# Editing a minibinder against a bacterial DUF3806 domain-containing protein

Target sequence: MDDQEVKNKIQQMADEAVKRASDNAINLDYTNESVTTVEAILIEMFGDAQDLELTEENYIHMSEVWGAYLGETLIRNLTRGYWDFDEERKAYVVRLNDLSVYFPTEVYQVLKSGLVENVIDLYIDVYNQHSPVPIQL

Starting binder, 79 residues: GMSDKEKLLISKYNEMKKKLKELLKGKDLKAGLKEFKEEFMKNFRAVRKNPEVTKKDIVEFAEEVLKLAYILKEALKKQ

Folding the sequences together gives this model.
Amino acid sequence: MDDQEVKNKIQQMADEAVKRASDNAINLDYTNESVTTVEAILIEMFGDAQDLELTEENYIHMSEVWGAYLGETLIRNLTRGYWDFDEERKAYVVRLNDLSVYFPTEVYQVLKSGLVENVIDLYIDVYNQHSPVPIQL
Amino acid sequence: GMSDKEKLLISKYNEMKKKLKELLKGKDLKAGLKEFKEEFMKNFRAVRKNPEVTKKDIVEFAEEVLKLAYILKEALKKQ
Repeated sequence: MDDQEVKNKIQQMADEAVKRASDNAINLDYTNESVTTVEAILIEMFGDAQDLELTEENYIHMSEVWGAYLGETLIRNLTRGYWDFDEERKAYVVRLNDLSVYFPTEVYQVLKSGLVENVIDLYIDVYNQHSPVPIQL
Repeated sequence: GMSDKEKLLISKYNEMKKKLKELLKGKDLKAGLKEFKEEFMKNFRAVRKNPEVTKKDIVEFAEEVLKLAYILKEALKKQ
């Protein structure tokens, strides 16, 4: 995929996260604080997945939607980094200096395992490595 | 006053606060964090069973409890 196609796909998926939250009267605003709200949403989504027979396609789509929101939130708050598509891994990735952060992949693993805090811990660790002011959540 | 669902949500949140205070006094904060998460999942399931509790209510409950978990995680990092 070219750079403009990646940016367009990411924006669509991140905005879908905002719309899905809004459909449940939850406001997502691309702030660092909203990351805690996303963690709570993912816990509820894991609970729903235990009660429902989700397809592999459903897991992938949800992981990309919420992973896009988290990575886009990171980029906006750091004012650094960019989206890429890793052709070998078939995954959207945030490139930040020499670091590559696979938020959709991490969300996918968390939705399967229920260890939701792993993606939020990843977000906090990456943010704090690149900001002089640590996040308090 | 408060509705029955609001009383439930507040009651379960207060249980988690009490659990946090107990675990912060413990000698093994890593095991404490695991125990906190298990207790959270039990209370989370109990809240979700109430038909008057909306998805927004559930998410807000989870959000507030996760903030308590962060306190325990930070204490663990300082050991």

All structures and binding changes here are computed predictions, not lab measurements.

## Step 1: R48M

Does R48M increase predicted binding, decrease it or leave it unchanged?

Result: It decreases sharply. In binder helix 2, R48 forms salt bridges with target E44, D48 and D51 and rests against G47. With methionine, the binder has no reliable pose, plausibly because a neutral side chain cannot pair with those acids.

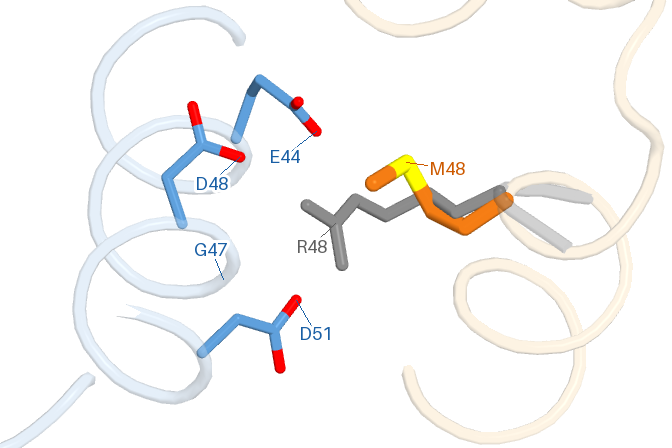
R48M overlaid on the parent's pose near target E44, G47, D48 and D51, with the old side chain gray, the new one orange and target residues blue. The close-ups each come from a single predicted structure, whose polar contacts are dashed; the text counts only contacts that most of the models share.

## Step 2: L66K

Is L66K bad news for binding?

Result: Yes, predicted binding suffers badly. L66, in binder helix 3, lies against target E39, A40 and I43. Lysine leaves the docking uncertain, perhaps because its charge sits poorly on a partly nonpolar patch.

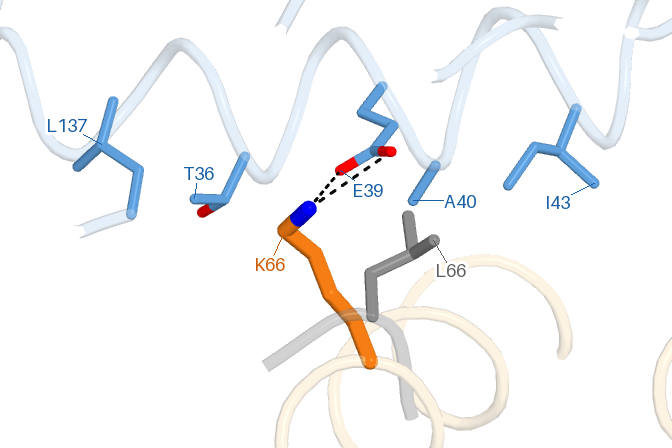
L66K with target T36, E39, A40, I43 and L137.

## Step 3: V59S

Does V59S leave the binder better or worse off than the parent sequence?

Result: Much worse, in the prediction. V59 in helix 3 nestles among target I26, A40, I41 and E44. The serine variant finds no convincing pose, suggesting that a small polar group cannot replace this hydrophobic packing.

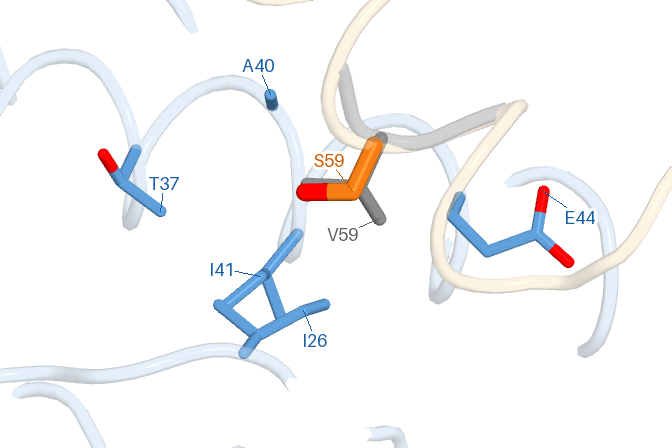
V59S overlaid on the parent's pose, with target I26, T37, A40, I41 and E44.

## Step 4: E63V

How does E63V affect binding?

Result: Predicted binding increases greatly. E63 in helix 3 touches target T36 and T37 and hydrogen-bonds to T37. Valine gives up that bond but still meets both threonines, while binder M41 gains contact with target I43. Valine may suit the threonines' methyl groups, and it removes a negative charge facing an acidic target. E63V joins the parent sequence.

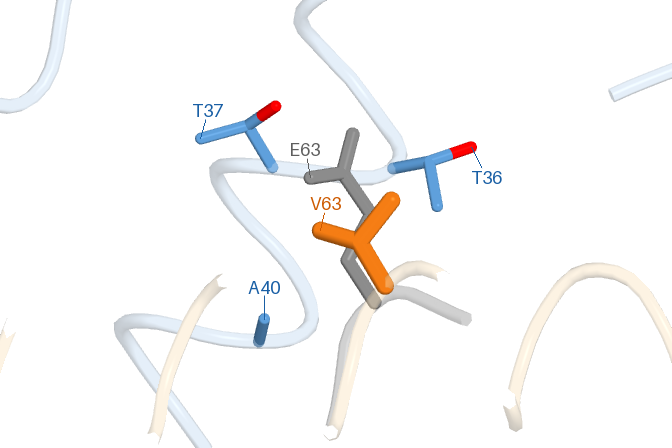
E63V with target T36, T37 and A40.

## Step 5: Y70Q

Does Y70Q hurt binding?

Result: Yes, predicted binding falls. Y70 in helix 3 leans on Q136 and L137 at the target's C-terminus. Glutamine reaches both too, but binder K73 loses its salt bridge with target D121. The broad aromatic ring probably steadies this end of the interface better.

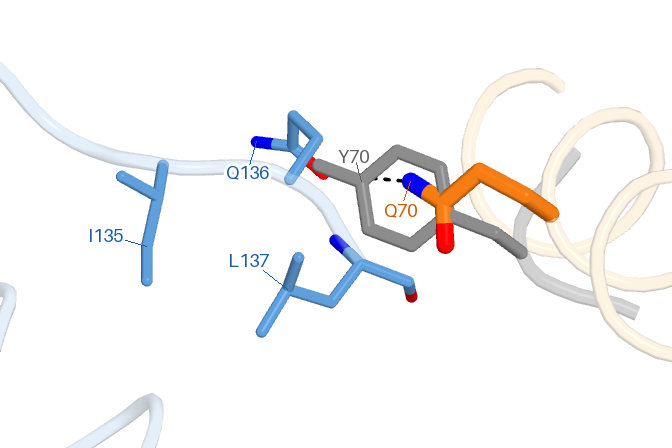
Y70Q with target I135, Q136 and L137.

## Step 6: A62Y

Is binding better or worse with A62Y?

Result: It is predicted to be far worse. A62 in helix 3 sits against target A40, and tyrosine leaves no dependable pose. Two alanines let helices approach closely, so the ring likely has no room.

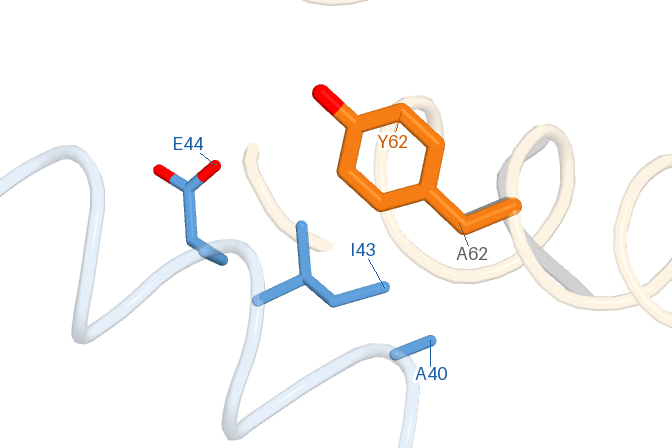
A62Y with target A40, I43 and E44.

## Step 7: R48P

Does R48P raise binding, lower it or make no difference?

Result: It lowers predicted binding steeply. In the parent sequence, R48 pairs with target E44 and D48 and touches G47. With proline, the binder cannot be placed with confidence. The lost charge is a likely cause, and proline may also distort helix 2.

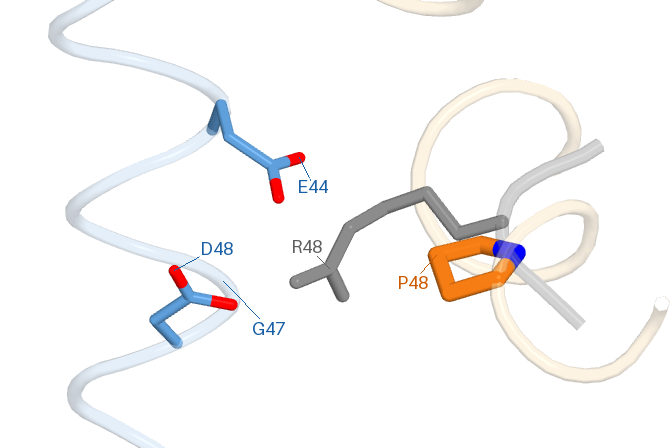
R48P overlaid on the parent's pose, with target E44, G47 and D48.

## Step 8: Y70D

Is Y70D a problem for binding?

Result: Yes, a large one in the model. Where tyrosine rests on target Q136 and L137, aspartate only grazes them, and the bridge from binder K73 to target D121 disappears. Being shorter than glutamine and negatively charged may explain its greater cost.

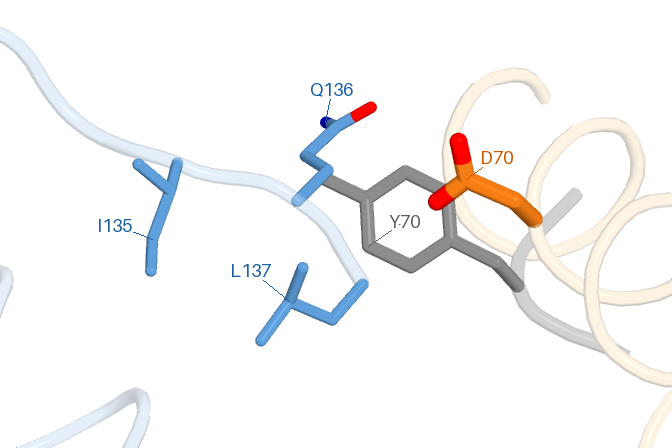
Y70D with target I135, Q136 and L137.

## Step 9: K55N

Does K55N bind better or worse than the parent sequence?

Result: Far worse, as modelled. K55 in helix 3 touches target N24 and forms salt bridges with E44 and D48. Asparagine stays against N24 and adds a hydrogen bond to it, which apparently cannot make up for the lost bridges.

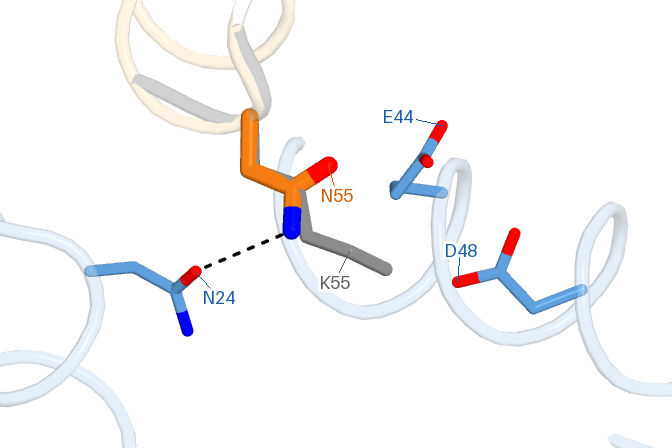
K55N with target N24, E44 and D48.

## Step 10: E74K

What does E74K do to binding?

Result: Predicted binding is about unchanged. E74 in helix 3 only brushes target Q136, and lysine makes no lasting contact. Charge seems to matter little at this fringe position, and the parent sequence keeps E74.

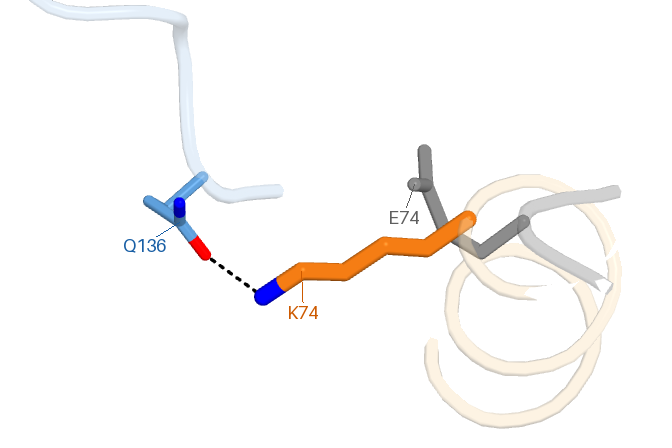
E74K with target Q136.

## Step 11: R48N

Is R48N bad news for binding?

Result: Yes, predicted binding drops. Arginine's salt bridges with target E44 and D48 and its contact with G47 give way to a faint touch on D48. Asparagine does less harm than methionine or proline, for reasons the contacts leave unclear, but all point to a need for a long, positive side chain.

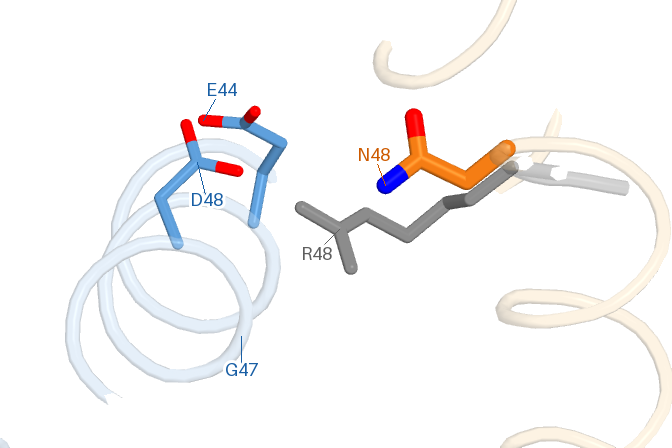
R48N with target E44, G47 and D48.

## Step 12: I58T

Does I58T leave binding better or worse?

Result: Worse, by prediction. I58 in helix 3 lies against target E44, and threonine swaps that packing for a hydrogen bond to the same residue. Nonpolar bulk seems more useful here than a polar link that must compete with water.

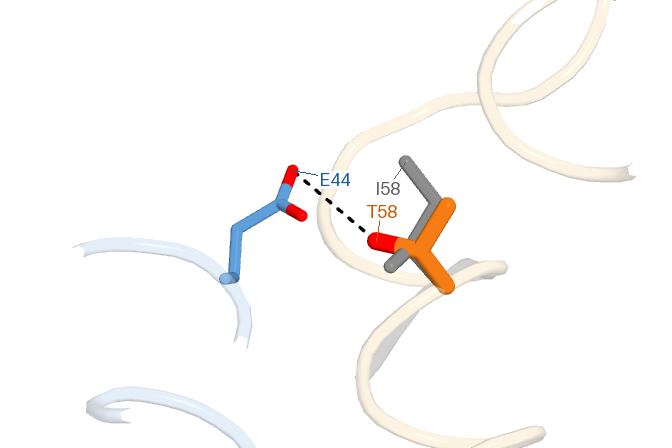
I58T with target E44.

## Step 13: K55A

Is binding increased, decreased or unchanged by K55A?

Result: Predicted binding is greatly decreased. Alanine still touches target N24 but loses lysine's salt bridges with E44 and D48. Farther along, binder K73 lets go of target D121. Contact with N24 alone appears insufficient.

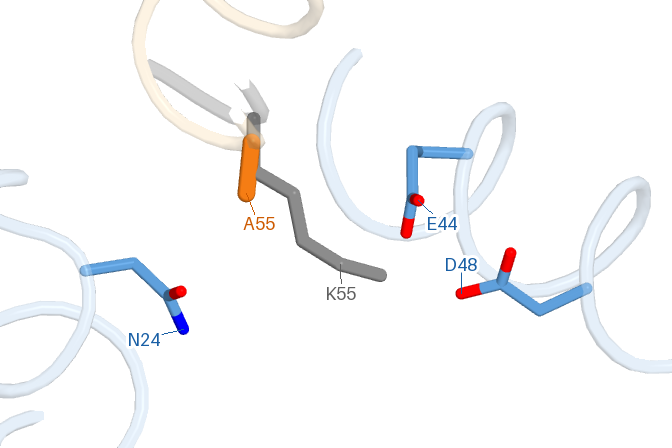
K55A with target N24, E44 and D48.

## Step 14: K55H

Does K55H harm binding?

Result: Yes, the predicted loss is large. Histidine contacts target N24 and E44 and hydrogen-bonds to E44, but lysine's bridges to E44 and D48 are gone. Histidine is mostly uncharged at neutral pH, so, as with asparagine and alanine, the missing charge is the likely problem.

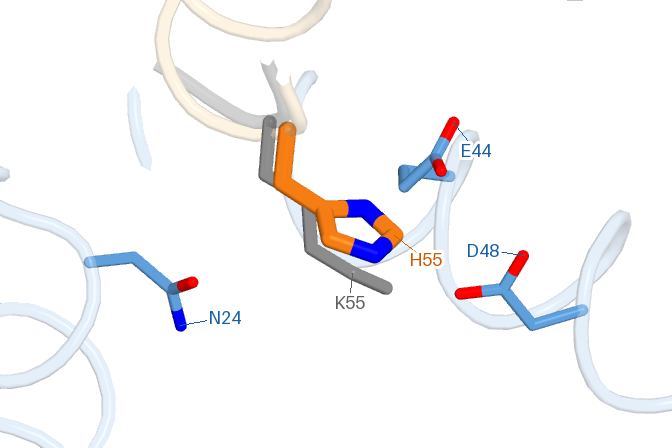
K55H with target N24, E44 and D48.

## Step 15: F44Y

Is the binder better or worse off with F44Y?

Result: Much worse off in predicted binding. F44 in binder helix 2 presses against target I43 and E44, while tyrosine keeps only I43. Binder I58 also loses target E44, and binder K73 its bridge to target D121. The added hydroxyl may crowd a snug site and shift the binder.

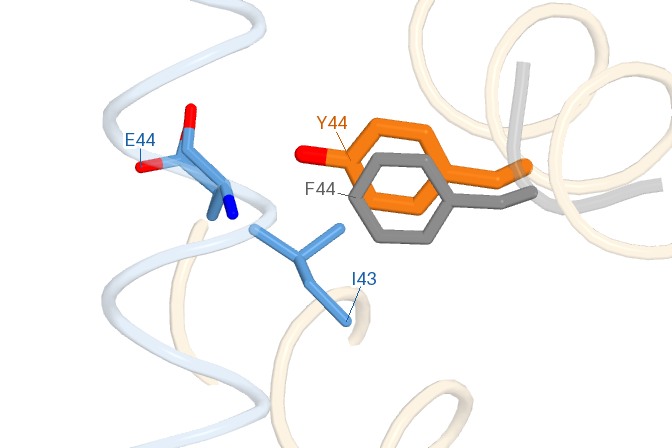
F44Y with target I43 and E44.

## Step 16: L66K

How does L66K affect binding now that the parent sequence carries E63V?

Result: Predicted binding again decreases sharply. Leucine covers target T36, E39, A40 and I43. Lysine keeps T36 and forms a salt bridge with E39, but leaves A40 and I43. Binder V63, Y70 and K73 also lose their links to target T37, L137 and D121, respectively. The new bridge seems a poor trade for central hydrophobic packing.

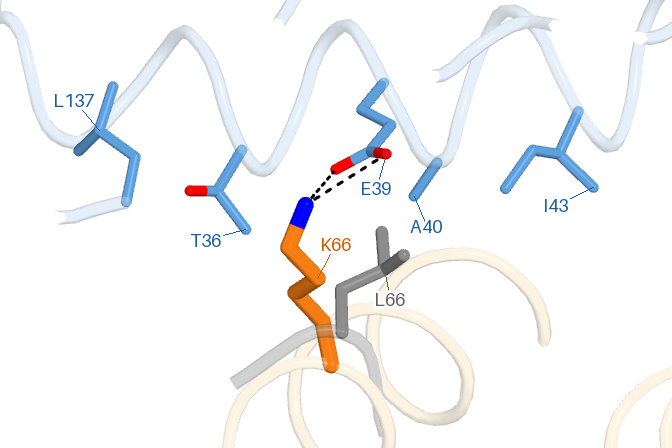
L66K in the E63V background, with target T36, E39, A40, I43 and L137.

## Step 17: A69K

Is A69K bad news for binding?

Result: No, predicted binding rises greatly. A69 in helix 3 has no consistent contact with the target, whereas lysine reaches target E39 and E117 and forms salt bridges with both. Unlike L66K, this edit pairs with E39 while leaving the leucine in place, which probably explains the difference. A69K is carried forward.

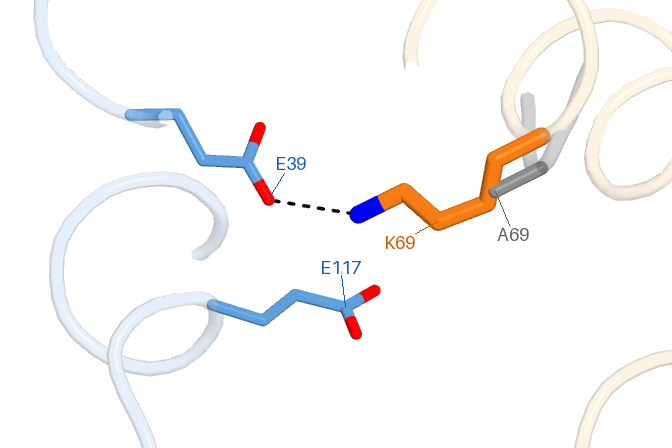
A69K with target E39 and E117.

## The resulting design

The best design combines E63V and A69K. Its interface is modelled with confidence, and it is predicted to bind far better than the starting binder.

Final sequence: GMSDKEKLLISKYNEMKKKLKELLKGKDLKAGLKEFKEEFMKNFRAVRKNPEVTKKDIVEFAVEVLKLKYILKEALKKQ

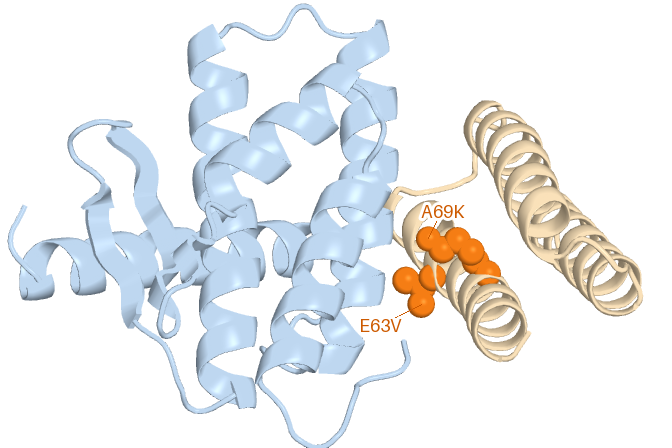
The whole final complex, with the target pale blue, the binder pale orange and the side chains that differ from the start as orange spheres.

## What this target wants from a binder

The predictions favor a hydrophobic center on binder helices 2 and 3, laid against the target helix that includes A40 and I43. Binder V59 and L66 supply nonpolar packing, A62 leaves room for close approach, and valine outperforms glutamate at position 63, facing target T36 and T37. Binder F44 and I58 fit against target E44, while Y70 rests on target L137 and, in the final design, hydrogen-bonds to target E39. Binder F40 and M41 also touch target I43, though neither is tested here.

On either side of that center, the predictions favor long, positive side chains that reach the target's acids. Binder R48 and K55 pair with target E44 and D48, and binder K69 with target E39 and E117. The untested binder K37 and K73 also bridge to target E117, with K73 reaching D121 as well.

The models argue against removing the charge at binder position 48 or 55, putting polar or charged groups at 58, 59 or 66, enlarging 44 or 62, and trading the ring at 70 for a smaller polar group. Extra positive charge is predicted to help where it reaches a target acid without displacing hydrophobic packing.